# Designing a minibinder against a bacterial DUF1330 protein

The binder covers a largely hydrophobic face of a bacterial DUF1330 domain-containing protein, formed by helices and an N-terminal loop and bordered by charged side chains. All structures and binding outcomes here are computed, not measured.

Target: MAEHYIDPSPANFQAFKDLPRDEPILMLNLLRYRNLAQYPPGHEHHGNGWSGRRAYEEYGTTSGPIFKRVGGEIVWRGAFQAMVTGPDDQSWHDGFVARYPHAGAFFEMITDADYKQAVINRTAALIDSRLMRFEPGEVGGGFG

Starting binder: DEIDKKLDMMLEAMKIYHALRKELRKARKENGINDDSEYLELYPIYKEYMKKNYSDEYDYYSPPI

Computed backbone of the complex, before any changes:
Amino acid sequence: MAEHYIDPSPANFQAFKDLPRDEPILMLNLLRYRNLAQYPPGHEHHGNGWSGRRAYEEYGTTSGPIFKRVGGEIVWRGAFQAMVTGPDDQSWHDGFVARYPHAGAFFEMITDADYKQAVINRTAALIDSRLMRFEPGEVGGGFG
Amino acid sequence: DEIDKKLDMMLEAMKIYHALRKELRKARKENGINDDSEYLELYPIYKEYMKKNYSDEYDYYSPPI
Repeated sequence: MAEHYIDPSPANFQAFKDLPRDEPILMLNLLRYRNLAQYPPGHEHHGNGWSGRRAYEEYGTTSGPIFKRVGGEIVWRGAFQAMVTGPDDQSWHDGFVARYPHAGAFFEMITDADYKQAVINRTAALIDSRLMRFEPGEVGGGFG
Repeated sequence: DEIDKKLDMMLEAMKIYHALRKELRKARKENGINDDSEYLELYPIYKEYMKKNYSDEYDYYSPPI
């Protein structure tokens, strides 16, 4: 219950910032949507009855131009079906992996003025999430 | 550089946000509040704090809230 995460902690953000900036990265996203989106008072979508999923779609639409400009691409996407190994009471709705040509591209995106507006939709949309950085690896072959 | 400056401002804002959230969670627990209103309760507290204590530029580069 108390372990819901929507935004980075200072420690995790610092650690992320301290990793190499010039290397390609994969960003794994696991998402659980609110039933009803929570926009702050005064926002154009405040009280408009949107579901969390609809708010996340708006985040995708509004952040898309910035994501594309910095060279981001979605390399994997899936709908959650079951937790096979993990906490008994944890579930998700969707997951995806975004690839950035280097970590600096991700930083360029999150510091963009238009992205700052777009990301309000993400905060309104999610009750829980994970955002993890991975180094791209070779695919094919077996486990390990 | 300019990106590093923006990231430092974001990090500072994250520290403030998380500190305020920790205090709010403590108060909510002491008062038996366990509903999903935390974010909308925290939002005005955070925005007022940043308005009083930091330049508008920090609000621009604050975490996504």

The 65-residue binder engages through its long first helix, the start of its second helix and its tail. Mutated residues always belong to the binder. Each variant is compared with the baseline, the best design so far.

## Variant 1

Aspartate 59 goes to asparagine and tyrosine 60 to histidine. Both originals graze target Lys116. Computed binding is essentially unchanged, so the starting design remains the baseline. His60 gains a backbone hydrogen bond with target Lys116, apparently worth little here.

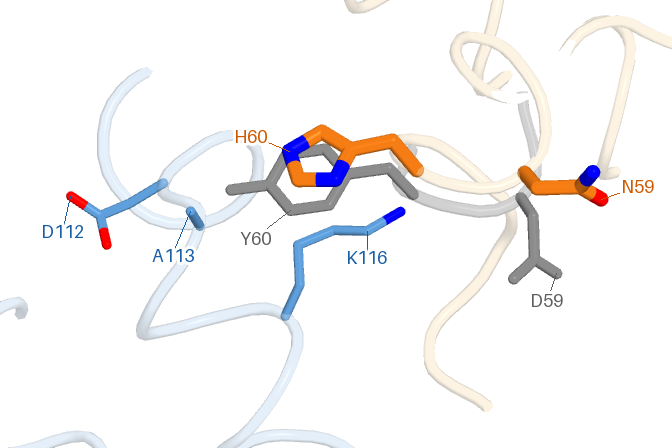
Tyrosine 60 to histidine and aspartate 59 to asparagine near target Asp112, Ala113 and Lys116, with old side chains gray, new ones orange and target residues blue. Each close-up shows one of several predicted models, with close polar atoms joined by dashes; the discussion ignores those that don't recur across predictions.

## Variant 2

Leucine 7, nestled against target Phe13, Lys17, Phe107 and Thr111, changes to lysine, and proline 63, with no stable contact, to glutamine. This is a far poorer predicted binder, with no reliable placement on the target. Putting charge into an aromatic patch is the likely problem, though losing proline's rigidity could contribute.

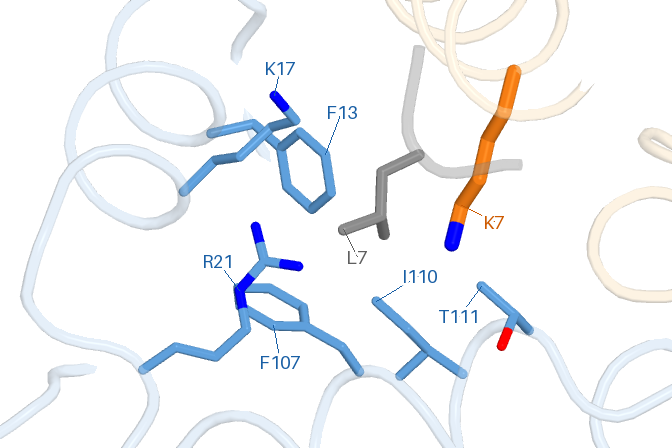
Leucine 7 to lysine, overlaid on the earlier pose, near target Phe13, Lys17 and Phe107.

## Variant 3

Leucine 40 goes to glutamine, and proline 64 and isoleucine 65 both to phenylalanine. Leu40 touches target Gln38, Pro64 touches target Val119, and Ile65 skims target Asp7 and Thr123. Predicted affinity is higher, and all three mutations enter the baseline.

Gln40 hydrogen-bonds to target Gln38, and Phe64 spans target Asp7 and Val119. Phe65 enters a pocket lined by target Pro8, Phe13, Phe16, Phe106, Ile110, Tyr115 and Leu131. Burying hydrophobic surface plausibly helps, but no mutation is isolated.

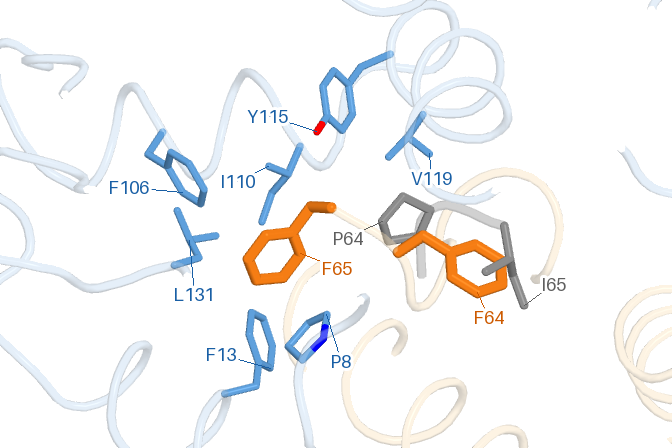
Isoleucine 65 and proline 64 to phenylalanine, with the old binder overlaid on the new pose, near target Phe13, Phe106 and Val119.

## Variant 4

Leucine 7, now against target Lys17 and Phe107, changes to tryptophan. Arginine 21, salt-bridged to target Asp7, changes to alanine. The variant ranks worse. Trp7 reaches further, to target Phe13, Phe16 and Arg21, but Ala21 makes no lasting contact and binder His18 also loses its bond to target Asp7. Those polar losses may outweigh the extra packing.

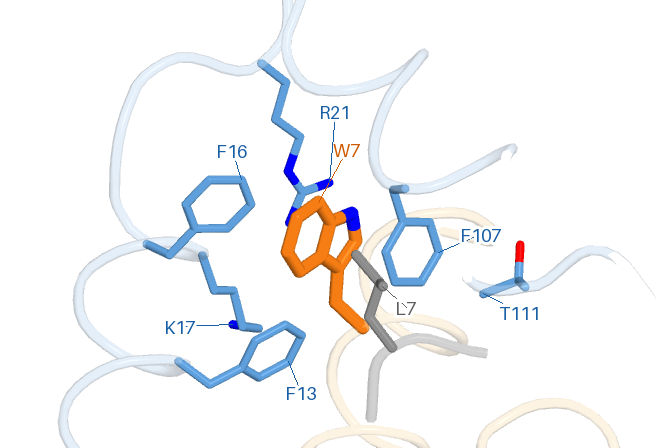
Leucine 7 to tryptophan beside target Phe13, Phe16, Lys17 and Phe107.

## Variant 5

Glutamine 40, bonded to target Gln38, goes to asparagine, and phenylalanine 65, in the pocket, to tryptophan. Computed binding goes down. Asn40 keeps the hydrogen bond, while Trp65 loses target Phe13, Phe16 and Tyr115, plus a backbone bond with target Arg122. The larger ring may fit awkwardly, though Asn40 also packs less.

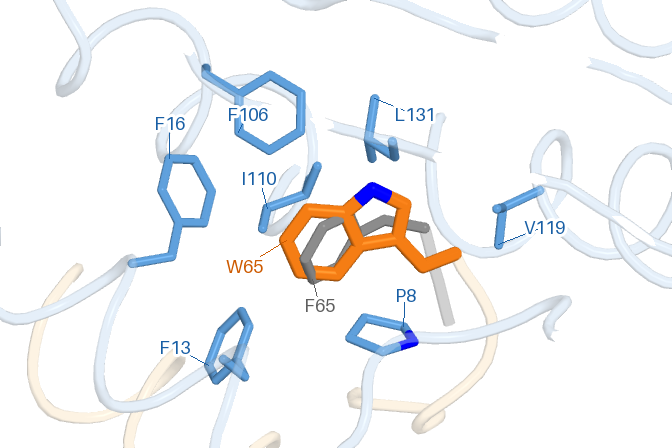
Phenylalanine 65 to tryptophan among target Pro8, Phe106, Ile110 and Leu131.

## Variant 6

The mutations are histidine 18 to tyrosine, alanine 19 to lysine and aspartate 59 to leucine. His18 hydrogen-bonds to target Asp7 and Pro8, Ala19 has no partner, and Asp59 makes a backbone bond with target Lys116. The ranking holds level, leaving the baseline in place. Tyr18 bonds to the same loop's backbone, perhaps offsetting the loss of binder Arg21's salt bridge. Lys19 stays unengaged, and Leu59 only brushes the target.

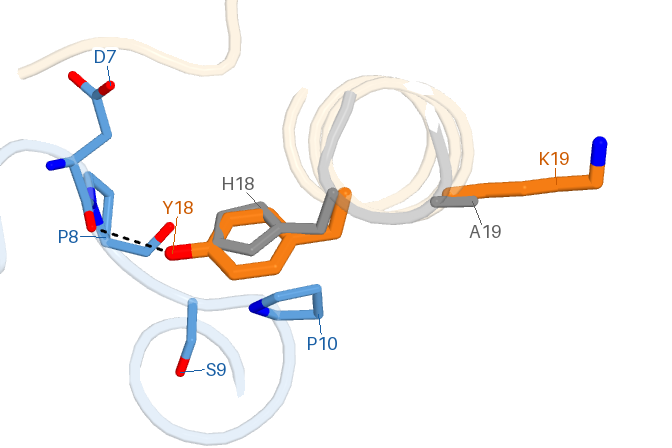
Histidine 18 to tyrosine and alanine 19 to lysine, with target Asp7 through Pro10.

## Variant 7

Glutamine 40 goes to methionine and aspartate 59 to asparagine, at the bonds with target Gln38 and Lys116 respectively. Predicted affinity stays about the same. Asn59 keeps its bond, and Met40 lies along target Gln38 through Pro41, seemingly an even trade of hydrogen bonding for packing.

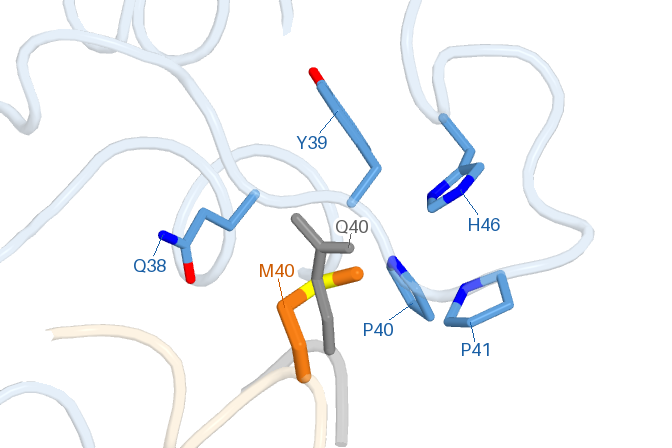
Glutamine 40 to methionine beside target Gln38 through Pro41.

## Variant 8

Histidine 18 to tyrosine joins tyrosine 39 to arginine and glutamine 40 to leucine. His18 holds the target's N-terminal loop, Tyr39 touches target Pro40, Thr123 and Ala124, and Gln40 bonds to target Gln38. Computed binding hardly moves. Tyr18 bonds to the loop and Leu40 still touches target Gln38. Arg39 pairs with target Asp7 as binder Arg21 lets go, apparently just exchanging salt bridges.

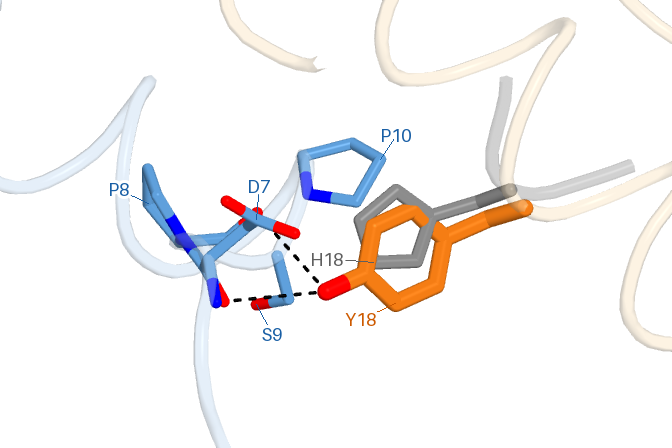
Histidine 18 to tyrosine beside target Asp7 through Pro10.

## Variant 9

Methionine 14, against target Pro8 and Phe13, changes to phenylalanine. Arginine 21, paired with target Asp7, goes to glutamate, and the unengaged tyrosine 58 to phenylalanine. The variant is predicted to bind more weakly. Phe14 keeps the same partners and Phe58 finds none, so suspicion falls on Glu21, whose negative charge cannot pair with an aspartate.

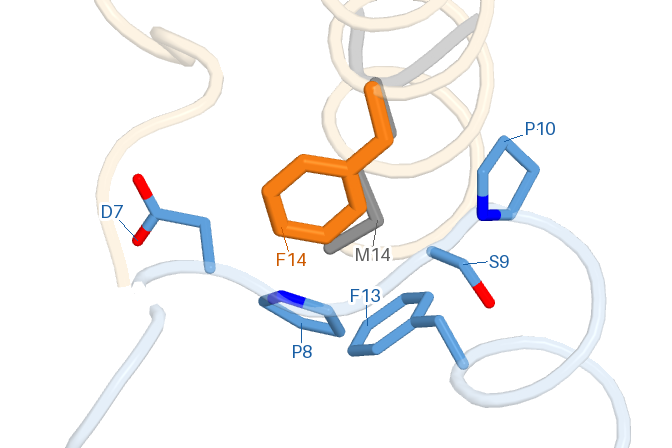
Methionine 14 to phenylalanine near target Pro8 and Phe13.

## Variant 10

Aspartate 36, salt-bridged to target Arg34, goes to leucine, and serine 37, just reaching target Gln38, to aspartate. The variant ranks alongside the baseline without replacing it. Leu36 disengages while Asp37 takes over the bridge, suggesting either position can supply the acid.

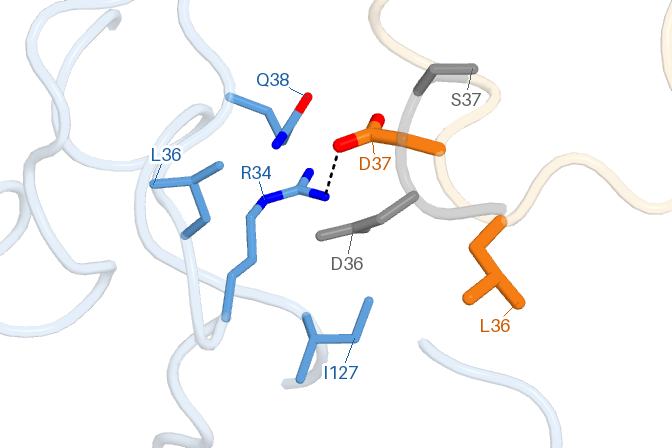
Aspartate 36 to leucine and serine 37 to aspartate near target Arg34 and Gln38.

## Variant 11

Methionine 14 and glutamine 40 each go to histidine, and histidine 18 to glutamate. The originals contact target Pro8 and Phe13, Gln38, and Asp7 through Pro10, respectively. Computed binding drops sharply. His14 bonds to target Pro8 but leaves Phe13, Glu18 retains only target Pro10, and His40 makes glancing contacts. Lost hydrophobic cover and an acid near target Asp7 probably both hurt.

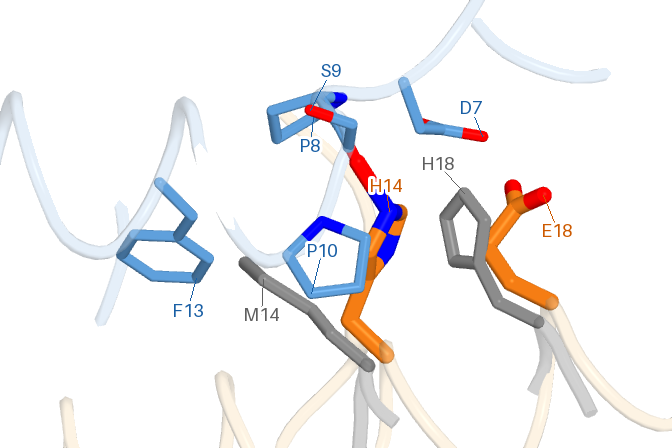
Methionine 14 to histidine and histidine 18 to glutamate near target Asp7, Pro8, Pro10 and Phe13.

## Variant 12

Glutamine 40, at target Gln38, changes to isoleucine, and the pocket's phenylalanine 65 to tyrosine. Predicted affinity is about level, and the baseline stays. Ile40 touches target Gln38, Tyr39 and Pro41. Tyr65 leaves the pocket, perhaps because its hydroxyl resists burial. The contacts don't explain why that costs so little.

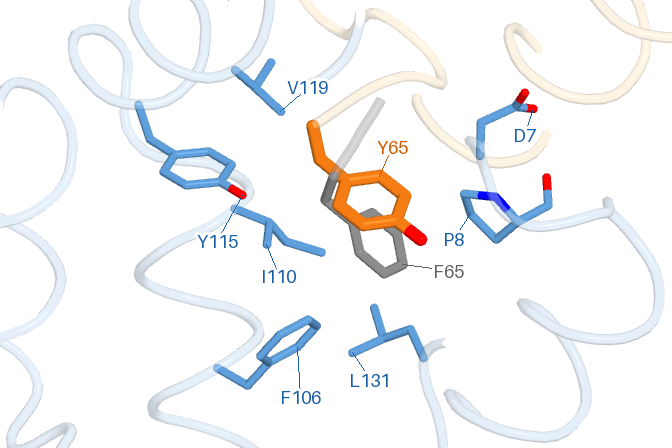
Phenylalanine 65 to tyrosine, with target Asp7, Pro8, Phe106 and Ile110.

## Variant 13

Methionine 10 goes to tyrosine, histidine 18 to alanine and phenylalanine 64 to leucine. Met10 covers target Phe13 and Ile110, His18 holds the N-terminal loop, and Phe64 meets target Asp7 and Val119. The variant ranks far worse. Tyr10 trades target Ile110 for Lys116, Ala18 loses the hydrogen bonds, and Leu64 shifts to target Thr123. The damage may be cumulative.

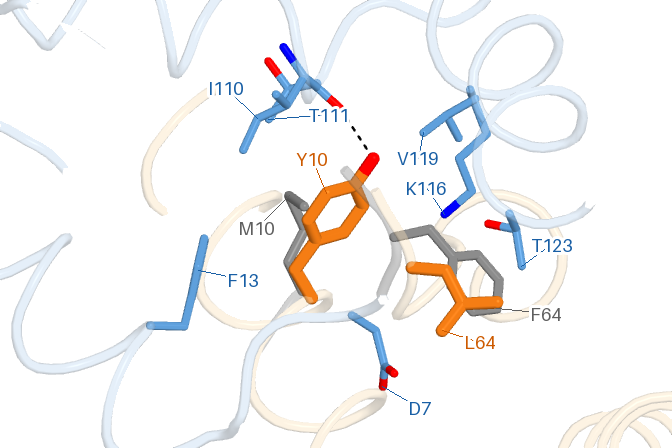
Phenylalanine 64 to leucine and methionine 10 to tyrosine near target Phe13, Ile110, Val119 and Thr123.

## Variant 14

The mutations are tyrosine 17 to aspartate, histidine 18 to lysine and tyrosine 39 to threonine. Tyr17 skims target Asp7, His18 bonds to it, and Tyr39 touches target Pro40, Thr123 and Ala124. Predicted affinity is much lower, and no trustworthy complex emerges. Two new charges beside the N-terminal loop may be disruptive, but there are no contacts to check.

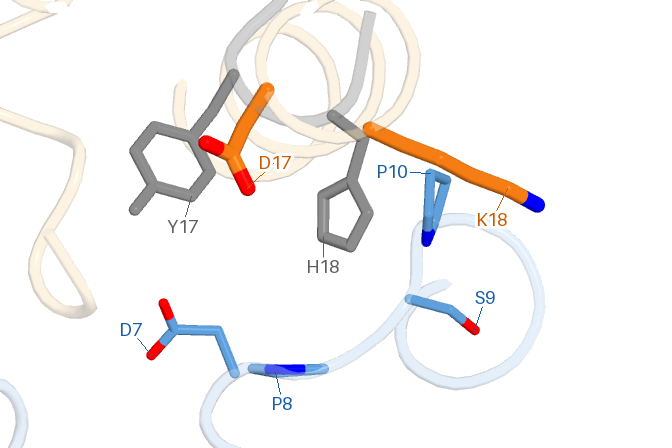
Histidine 18 to lysine and tyrosine 17 to aspartate, with target Asp7 through Pro10.

## Variant 15

Leucine 7, against target Lys17 and Phe107, goes to valine. Serine 37 goes to aspartate and glutamine 40 to lysine, both beside target Gln38. The result is a poorer predicted binder. Val7 still reaches its patch, Asp37 finds no partner, and Lys40 keeps the hydrogen bond. Valine may fill the space less well, though the cause is unclear.

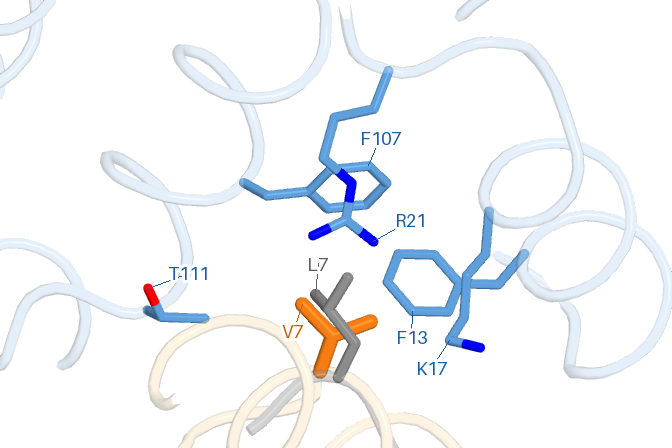
Leucine 7 to valine beside target Phe13, Lys17 and Phe107.

## Variant 16

Tyrosine 39, against target Pro40, Thr123 and Ala124, changes to serine, and the pocket's phenylalanine 65 to isoleucine. The variant is predicted to bind more tightly and becomes the baseline.

Ser39 makes only faint contacts. Ile65 sits among target Pro8, Phe13, Phe106, Ile110 and Leu131, with a backbone bond to target Tyr115. The same isoleucine misses this pocket in the starting design, so its surroundings, possibly Phe64, seem to position it. Either mutation could account for the gain.

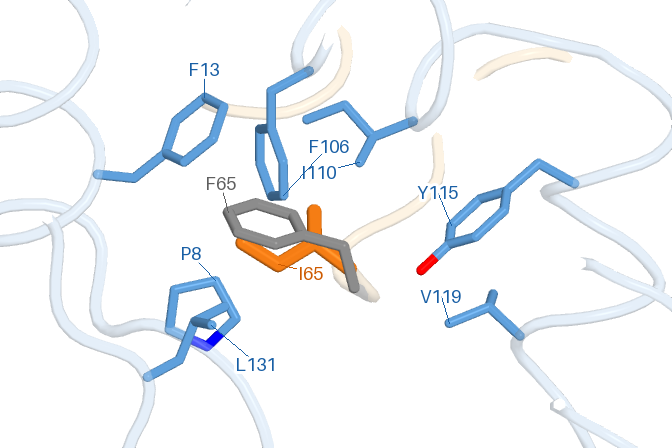
Phenylalanine 65 to isoleucine among target Pro8, Phe13, Phe106, Ile110 and Leu131.

## Variant 17

Histidine 18, now touching only target Pro10, goes to tyrosine. Serine 39 goes to arginine and aspartate 59 to leucine, both from little or no contact. Computed binding goes down. Tyr18 bonds to the N-terminal loop, Arg39 takes target Asp7 from binder Arg21, and Leu59 grazes target Lys116. Binder Phe64 loses target Val119, so the tail may be disturbed.

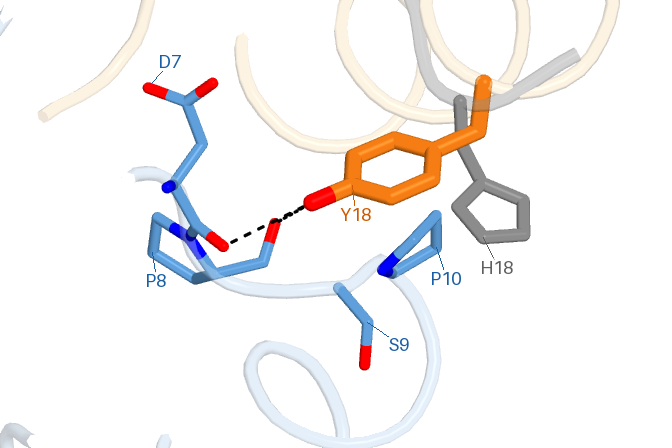
Histidine 18 to tyrosine near target Asp7 through Pro10.

## What the target wants

Variant 16 is best overall and a far better predicted binder than the start, differing only by Ser39, Gln40 and Phe64.

Final binder: DEIDKKLDMMLEAMKIYHALRKELRKARKENGINDDSESQELYPIYKEYMKKNYSDEYDYYSPFI

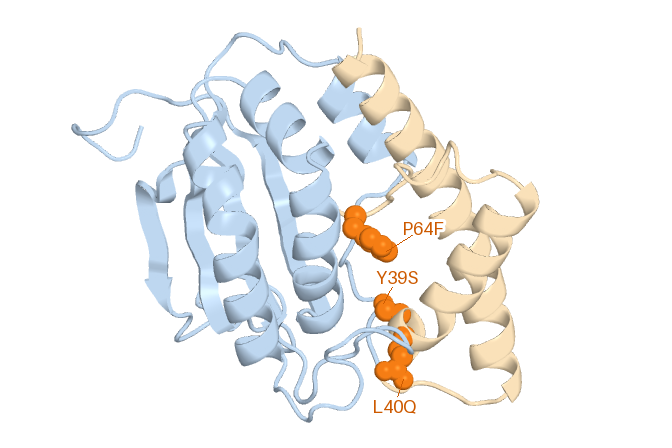
The final complex, with the target pale blue, the binder pale orange and side chains that differ from the start as orange spheres.

The predictions favor a first helix presenting medium hydrophobic side chains (Leu7, Met10, Leu11 and Met14) to target Pro8, Pro10, Phe13, Phe107 and Ile110. Around them, binder Asp4, Asp8 and Arg21 pair with target Arg21, Lys17 and Asp7. Binder position 18 appears to want a ring, preferably histidine.

At the tail, they favor Phe64 over target Val119 and isoleucine or phenylalanine at 65 in the hydrophobic pocket. Binder position 39 can be small, 40 accepts glutamine or several hydrophobic residues, and 59 and 60 seem to offer little.

The changes to avoid, each seen only alongside other mutations, are replacing binder Leu7 or Arg21, putting charge or alanine at 18, and putting tryptophan at 65.